# Mutations in a minibinder against the biofilm growth-associated repressor

A tyrosine near the C-terminus of the biofilm growth-associated repressor supplies the only aromatic ring in the site studied here. Around it lie aliphatic side chains, acidic residues and a loop proline. The binder is a helical miniprotein of 80 residues.

Target sequence: MKQATDFKLDPMDAAATEAAELLKALSNPGRLRILCALVPGEMSVGDLETALGASQSYVSGQLLRLRNEGLVSCTRDGRNIRYHLADPRVRPLLERIYDIFCPVP

Starting binder: STPNERFEAELARYAETDLAARFLYNIHQGLSAQIREVRARIRAGAGSRRRLRRRLRRLQRGRAYIKRRAERVLRELRAQ

Co-folded model of the target and the binder:
């Protein structure tokens, strides 16, 4: 059946799977807020608690999930752990989300 | 105009063309909205007053922190 073969070769099907997985990883307000806060630059857990007005346990839990999903990474300086965006697709996607939901006046 | 009004207007202006300014502006505006919401809940007597006041203090500190970061970005942008 030619149609089934065409679906297997359709590059949009592969891209749709990848895009859906990325969007699923972003489908949490807390994770979105953390990712947005990291766009301007690296932050420690304490910086994120302060910037978001959130508890340590909340921020640490969300960071663990984001790190396990490959969306953030951290650098360890024996006195401090600083988080940064690790997936280059995140920043342009967040910018698009801001265009849609948070237009600049 | 007040210094805070000038700050918000300048940050909004740079947010049109600078990505860091844009994200800081939106985070600042979001914190302001949450502060207004928590204050309204406190006035209405909704929920735990102690928990709401703790939340308010955290949000206020966060907004001040974001403002300080945004002021650094604005200083750099003015120098360009």
């Amino acid at each position: 059946m030619k149609q089934a073969t065409d679906f297997k070769l359709d590059p949009m099907d592969a891209a749709a799977t990848e895009a859906a997985e990325l969007l699923k990883a972003l489908s949490n307000p807390g994770r979105l807020r953390i990712l947005c806060a990291l766009v301007p630059g690296e932050m420690s857990v304490g910086d994120l608690e302060t910037a978001l007005g959130a508890s340590q346990s909340y921020v640490s839990g969300q960071l663990l999930r984001l790190r396990n999903e490959g969306l953030v990474s951290c650098t360890r300086d024996g006195r401090n752990i600083r988080y940064h965006l690790a997936d280059p697709r995140v920043r342009p996607l967040l910018e698009r989300i801001y265009d849609i939901f948070c237009p600049v006046p | 105009s007040t210094p805070n009004e000038r700050f918000e207007a300048e940050l909004a202006r740079y947010a049109e063309t600078d990505l860091a300014a844009r994200f800081l502006y939106n985070i600042h505006q979001g914190l302001s909205a949450q502060i207004r919401e928590v204050r309204a809940r406190i006035r209405a007597g909704a929920g735990s007053r102690r928990r709401l006041r703790r939340r308010l203090r955290r949000l206020q500190r966060g907004r001040a922190y974001i403002k300080r970061r945004a002021e650094r970005v604005l200083r750099e942008l003015r120098a360009q």

All structures and effects here come from a model that predicts structure, and no binding has been measured.

At the start, binder helix 2 places L19, R22, F23 and N26 against a surface that includes target V39, E95 and Y98, while binder A20, L24 and I27 cover target P40 and A37. On helix 3, binder Y65 and I66 meet a second patch around target T50 and A51. Each mutant is made from the current lead, the best design so far, and compared with it.

## Mutant 1: I27M and Y65L

I27M with Y65L is predicted to be strongly beneficial. On helix 2, methionine keeps the isoleucine's contact with target A37 and extends to P40. On helix 3, leucine holds target D47, T50 and A51 but gives up the tyrosine's contact with M43. Binder R69 gains a hydrogen bond to the target G41 backbone, although binder R22, R58 and I66 lose some packing.

Longer reach at 27 or less bulk at 65 may seat the helices better, but the effects cannot be separated. Both mutations are carried forward.

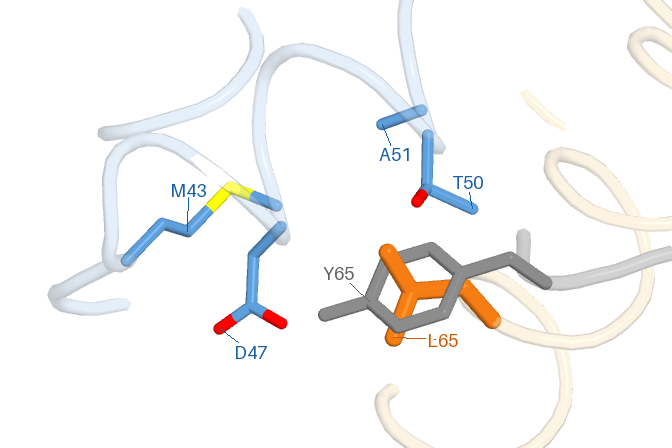
Y65L beside target M43, D47, T50 and A51, with the old side chain in gray, the new one in orange and target residues in blue. In every panel, a dashed line is a polar contact in that particular model; the text goes by what most predictions agree on, which may be fewer bonds.

## Mutant 2: N26V and Q34E

Predicted binding is reduced by N26V and Q34E, both on helix 2. Valine rests against target Y98 as asparagine does, and position 34 has no lasting target contact in either form. Binder F23 slips off target P40, which may contribute. The current lead stands.

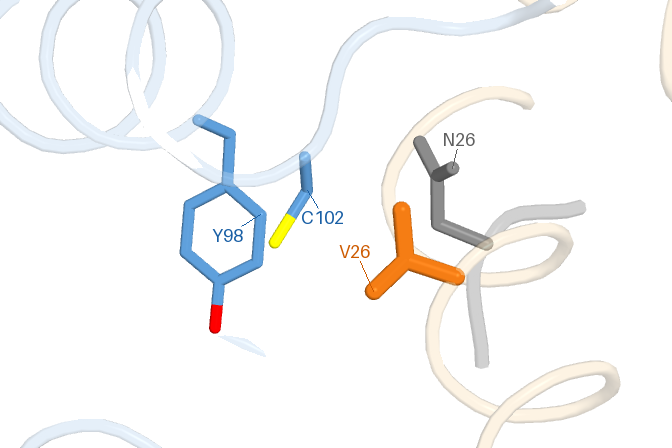
N26V with target Y98 and C102.

## Mutant 3: L19D and M27L

L19D with M27L is predicted to be strongly deleterious. In the current lead, these helix 2 positions lie against target V39 and E95, and A37 and P40, respectively. The mutant cannot be placed reliably on the target, so its contacts are unknown. An acid between a hydrophobic valine and a like-charged glutamate is a plausible cost. Neither mutation is kept.

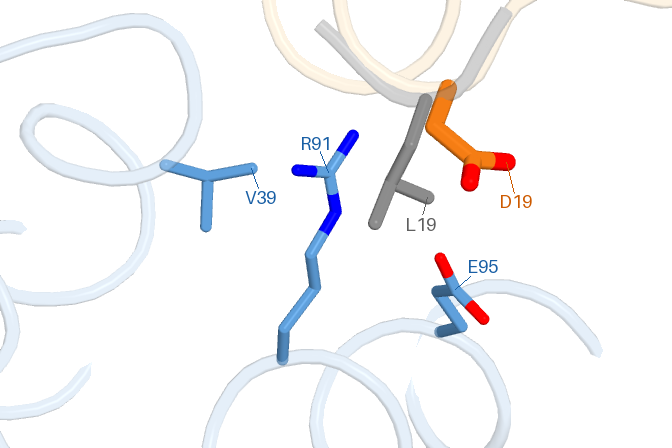
L19D with target V39, R91 and E95.

## Mutant 4: L31I and G62T

Combining L31I and G62T reduces predicted binding. Position 31 on helix 2 only grazes target A51, before and after. On helix 3, threonine presses against target T50, which glycine merely skirts. Binder R22 gains target Y98, but binder F23, N26 and R69 lose target L94, Y98 and M43, respectively. The branched threonine may nudge the binder out of position. The pair is dropped.

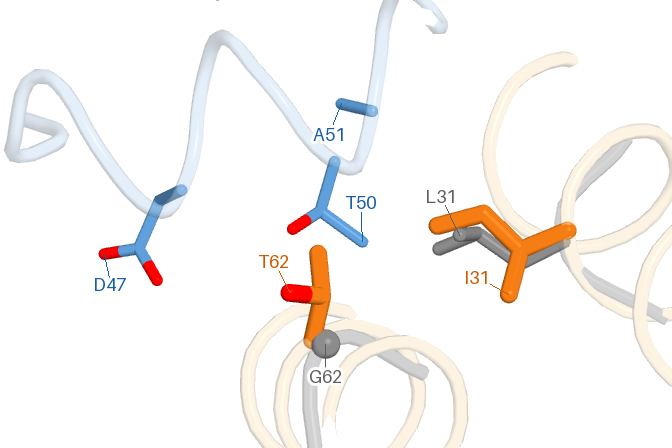
G62T and L31I near target D47, T50 and A51, with the old binder laid onto the new pose.

## Mutant 5: R61T and I66Y

The helix 3 pair R61T and I66Y is predicted to be deleterious. Position 61 stays at the fringe of target T50. Tyrosine turns the isoleucine's glancing contact with target A51 into close packing and a backbone hydrogen bond.

Helix 2 makes some new contacts, but binder F23 leaves target V39 and L94, and binder N26 leaves target Y98. These losses may outweigh the local gain, and the current lead is retained.

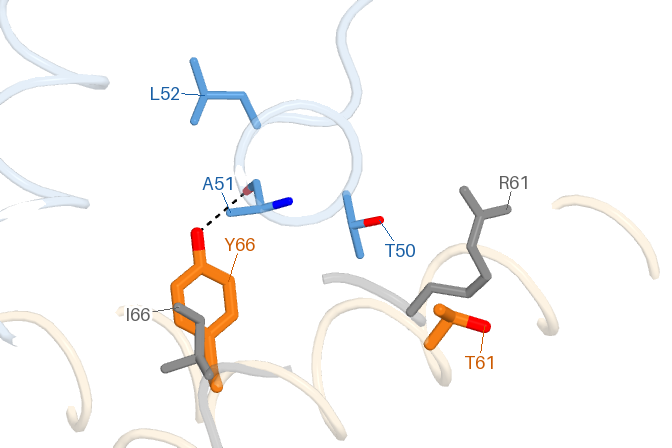
I66Y and R61T with target T50, A51 and L52.

## Mutant 6: L19K and N26D

With L19K and N26D, predicted binding is greatly reduced. No dependable complex emerges to show what replaces binder L19 on target V39 and E95, or binder N26 on target Y98. Both mutations put charge against partly nonpolar surface, where shedding water is probably costly. Neither is carried forward.

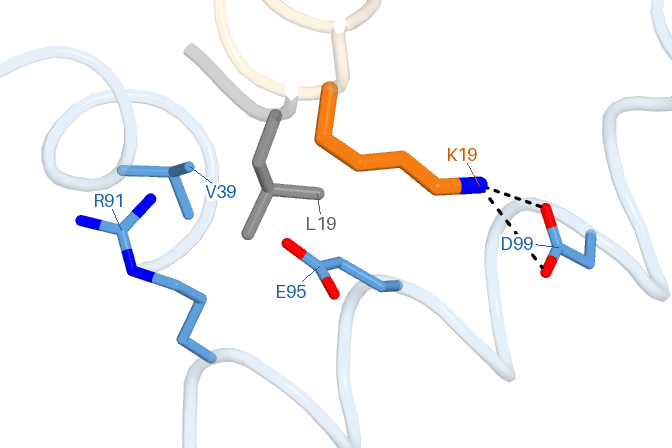
L19K with target V39, R91, E95 and D99.

## Mutant 7: R22W and R69K

R22W plus R69K is predicted to be highly deleterious. In the current lead, binder R22 on helix 2 forms a salt bridge with target D99. Binder R69 on helix 3 hydrogen-bonds to the backbone of target G41 and E42 and leans on M43, despite the like charge of target R82 nearby.

The mutant's placement is uncertain. Tryptophan cannot form the salt bridge, and lysine lacks arginine's broad array of hydrogen-bond donors, so either could be responsible. Both arginines stay.

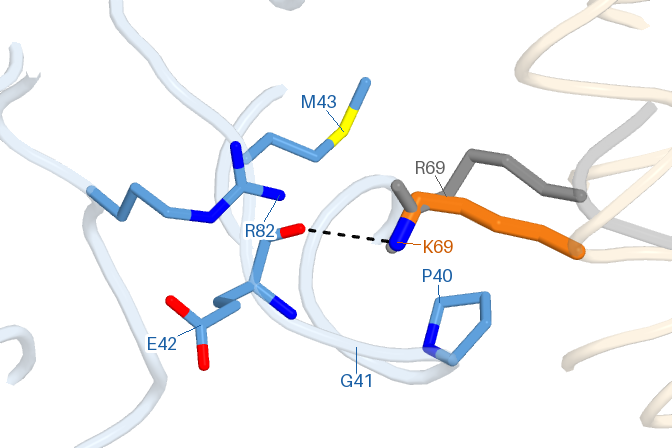
R69K with target P40, G41, E42, M43 and R82.

## Mutant 8: A20S and F23Q

A20S and F23Q together reduce predicted binding. Serine keeps the alanine's contact with target P40 and adds a hydrogen bond to R91. Glutamine retains target C36, P40 and Y98 and hydrogen-bonds to the tyrosine, but lacks the phenylalanine's contacts with V39 and L94. The new polar bonds on helix 2 apparently do not repay the lost hydrophobic packing. The mutant is set aside.

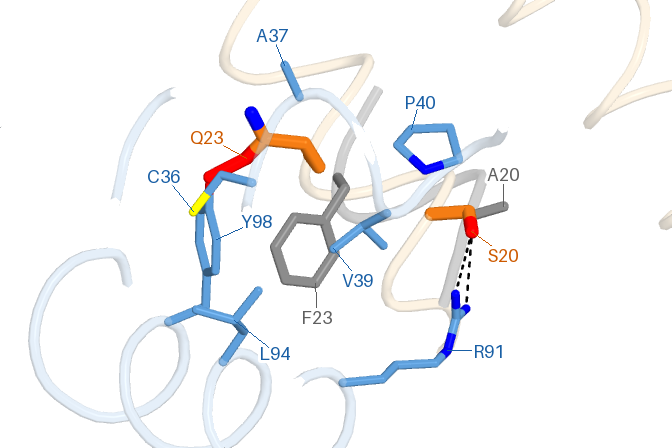
F23Q and A20S with target C36, A37, V39, P40, R91, L94 and Y98.

## Mutant 9: L19M and M27L

Predicted binding is sharply reduced for L19M with M27L. Position 19 keeps target E95 but loses V39, while position 27 keeps target A37 but loses P40. Both swaps preserve hydrophobicity, which suggests that shape also matters here.

This mutant differs from mutant 3 only at 19 and has a defined pose, so methionine seems better tolerated there than aspartate. The current lead is unchanged.

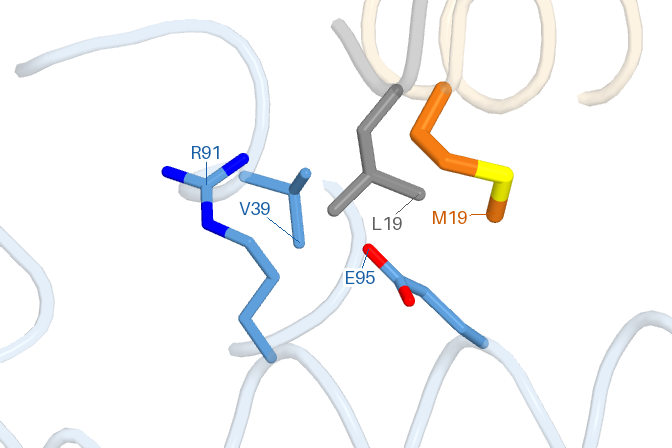
L19M with target V39, R91 and E95.

## Mutant 10: R22K and I66E

R22K with I66E is predicted to be deleterious. Lysine preserves the salt bridge to target D99 and adds contact with Y98 and V104. Glutamate, like isoleucine, only brushes target A51, and now M43 too. Binder M27 loses target A37 while binder R69 gains P40. These contacts do not clearly explain the result, and neither mutation is kept.

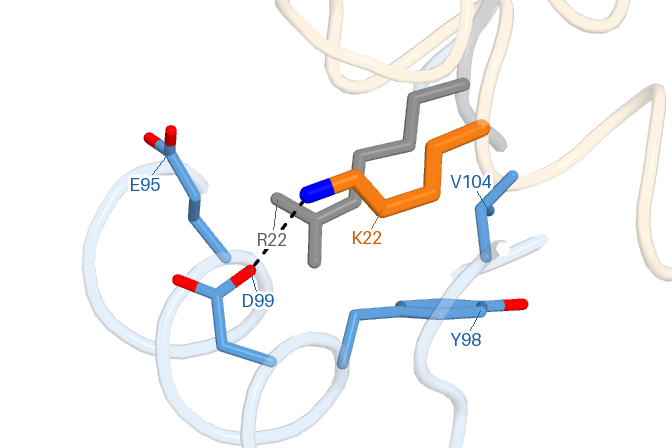
R22K with target E95, Y98, D99 and V104.

## Mutant 11: F23Y and L65W

F23Y and L65W greatly reduce predicted binding. Tyrosine trades the phenylalanine's contacts with target V39 and L94 for A37. Tryptophan adds target M43 to the surface that leucine covers. Binder L19 and A20 gain contacts, but binder N26 and M27 come away from target Y98 and A37. Extra bulk on either helix may disturb the fit. The pair goes no further.

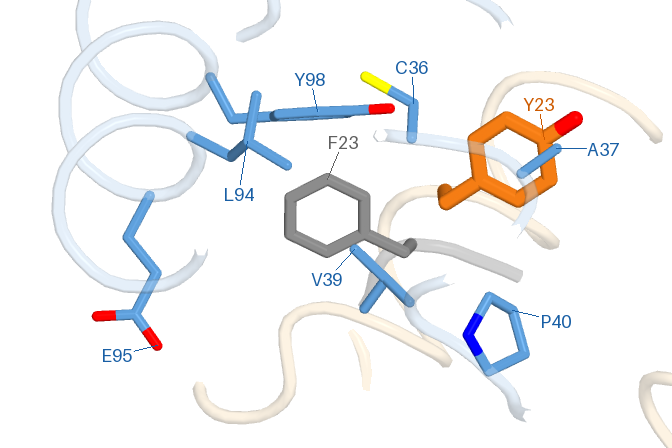
F23Y with target C36, A37, V39, P40, L94, E95 and Y98.

## Mutant 12: M27V and A33R

The prediction for M27V with A33R is strongly deleterious. The shorter valine loses the methionine's hold on target A37 and P40, while position 33, further along helix 2, has no steady contact either way. Despite some gains elsewhere, binder F23 loses target V39 and L94, and binder R69 its bond to target G41. Lost reach at 27 is the likelier cause, though it is not isolated. The current lead stays.

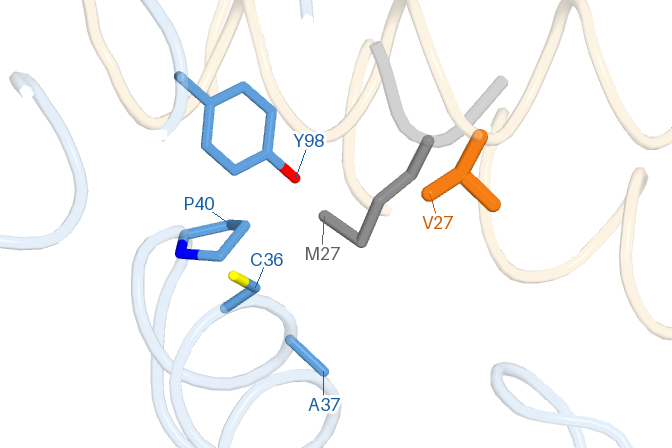
M27V with target C36, A37, P40 and Y98.

## Mutant 13: E16R and G62A

Predicted binding is greatly improved by E16R and G62A. On helix 1, arginine just reaches target V104 and P105, whereas glutamate has no stable contact. On helix 3, alanine settles against target A51, which glycine only skims.

A methyl group may fill a gap too small for threonine, and alanine also favors helix formation. The charge reversal may suit the acidic target surface around E95 and D99. Neither can be credited alone, and both enter the current lead.

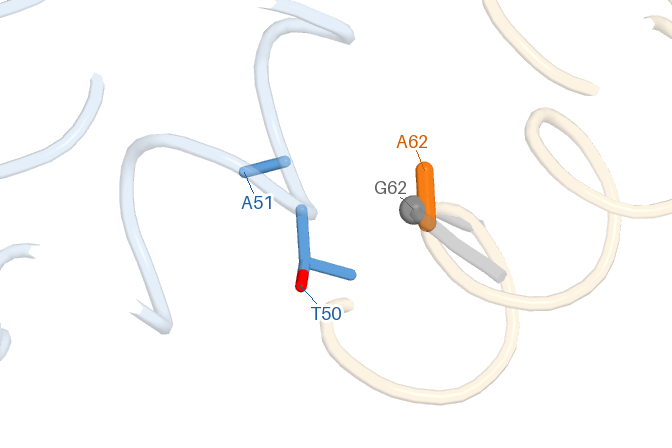
G62A with target T50 and A51.

## Mutant 14: L65A and I66M

L65A with I66M is predicted to be severely deleterious. Binder L65 covers target D47, T50 and A51 in the current lead, while binder I66 is marginal at A51. The mutant has no trustworthy pose, but trimming leucine to alanine probably removes useful helix 3 packing. Both mutations are discarded.

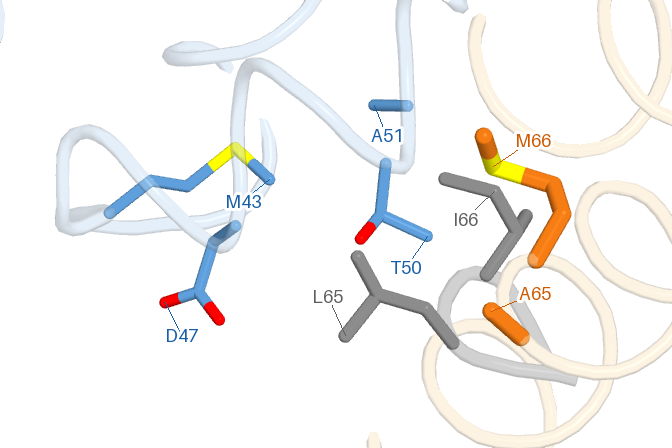
L65A and I66M with target M43, D47, T50 and A51.

## Mutant 15: L19F and F23V

L19F with F23V improves predicted binding. Phenylalanine at 19 keeps the leucine's contacts with target V39, R91 and E95 and adds L94 and Y98. Valine at 23 retains target V39, P40 and Y98 but releases C36 and L94. Binder M27 also loses target A37 and P40.

In effect, the aromatic ring moves one turn along helix 2, and the smaller valine may make room for it. This mutant becomes the current lead.

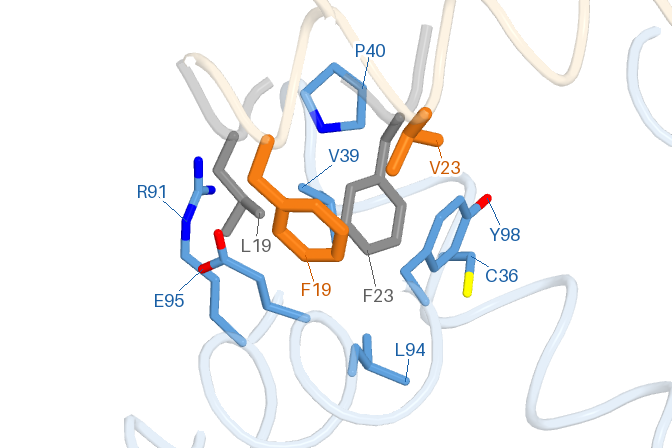
F23V and L19F with target C36, V39, P40, R91, L94, E95 and Y98.

## Mutant 16: F19D and R69P

F19D and R69P leave predicted binding greatly reduced, with no reliable bound arrangement. Aspartate removes the ring lying across target V39, L94 and Y98. Proline cannot reproduce the arginine's hydrogen bonds to the backbone of target A37 and G41, and may distort helix 3. Either could suffice, and neither is kept.

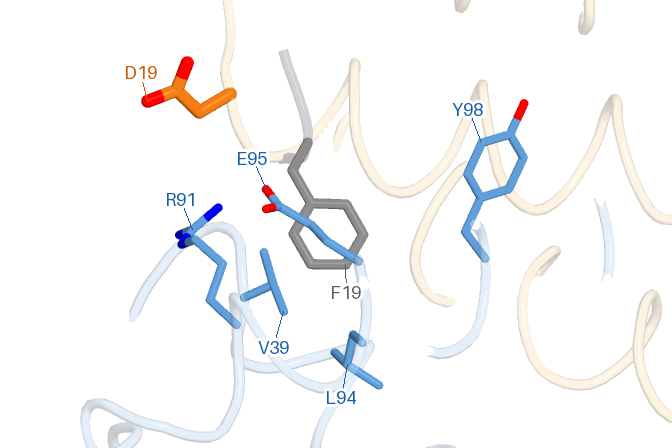
F19D with target V39, R91, L94, E95 and Y98.

## What this target wants from a binder

The best design overall is mutant 15, carrying E16R, L19F, F23V, I27M, G62A and Y65L. Its predicted binding is greatly improved over the start, and its interface is modelled with confidence.

Final binder: STPNERFEAELARYARTDFAARVLYNMHQGLSAQIREVRARIRAGAGSRRRLRRRLRRLQRARALIKRRAERVLRELRAQ

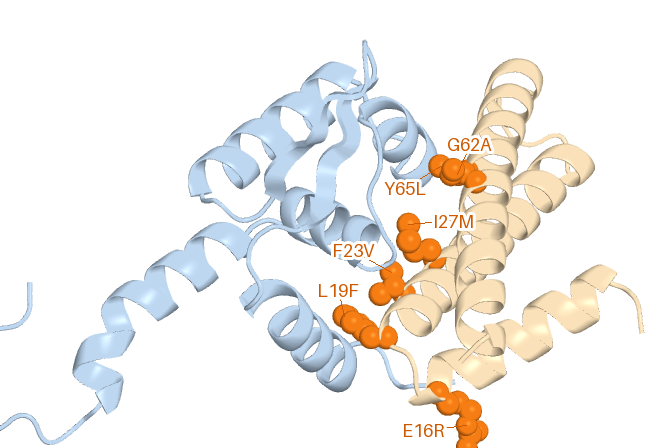
The final complex, with the target in pale blue, the binder in pale orange and side chains that differ from the start as orange spheres.

The predictions favor a hydrophobic face on helix 2 over target V39, P40, L94 and Y98. The best combination tried is an aromatic ring at binder 19 with a compact valine at 23, flanked by A20, L24 and N26. Binder R22 adds a positive charge opposite target D99 and hydrogen bonds to the Y98 and C102 backbone. Mutants with methionine at 27 fare best, although its packing is absent from the final complex.

On helix 3, they favor a small alanine at 62 against target A51, a medium-sized leucine at 65 over target D47, T50 and A51, and arginines at 58 and 69 bonding to the target backbone. Arginine at 16 on helix 1 accompanies a large predicted gain but is peripheral.

Because the mutations come in pairs, these preferences remain inferences. The predictions disfavor charge at binder 19, polar groups at 23, leucine or valine at 27, threonine at 62, very large or very small side chains at 65, and replacement of R22 or R69. They also weigh against adding a hydrogen bond or contact at the expense of packing against target V39 and L94.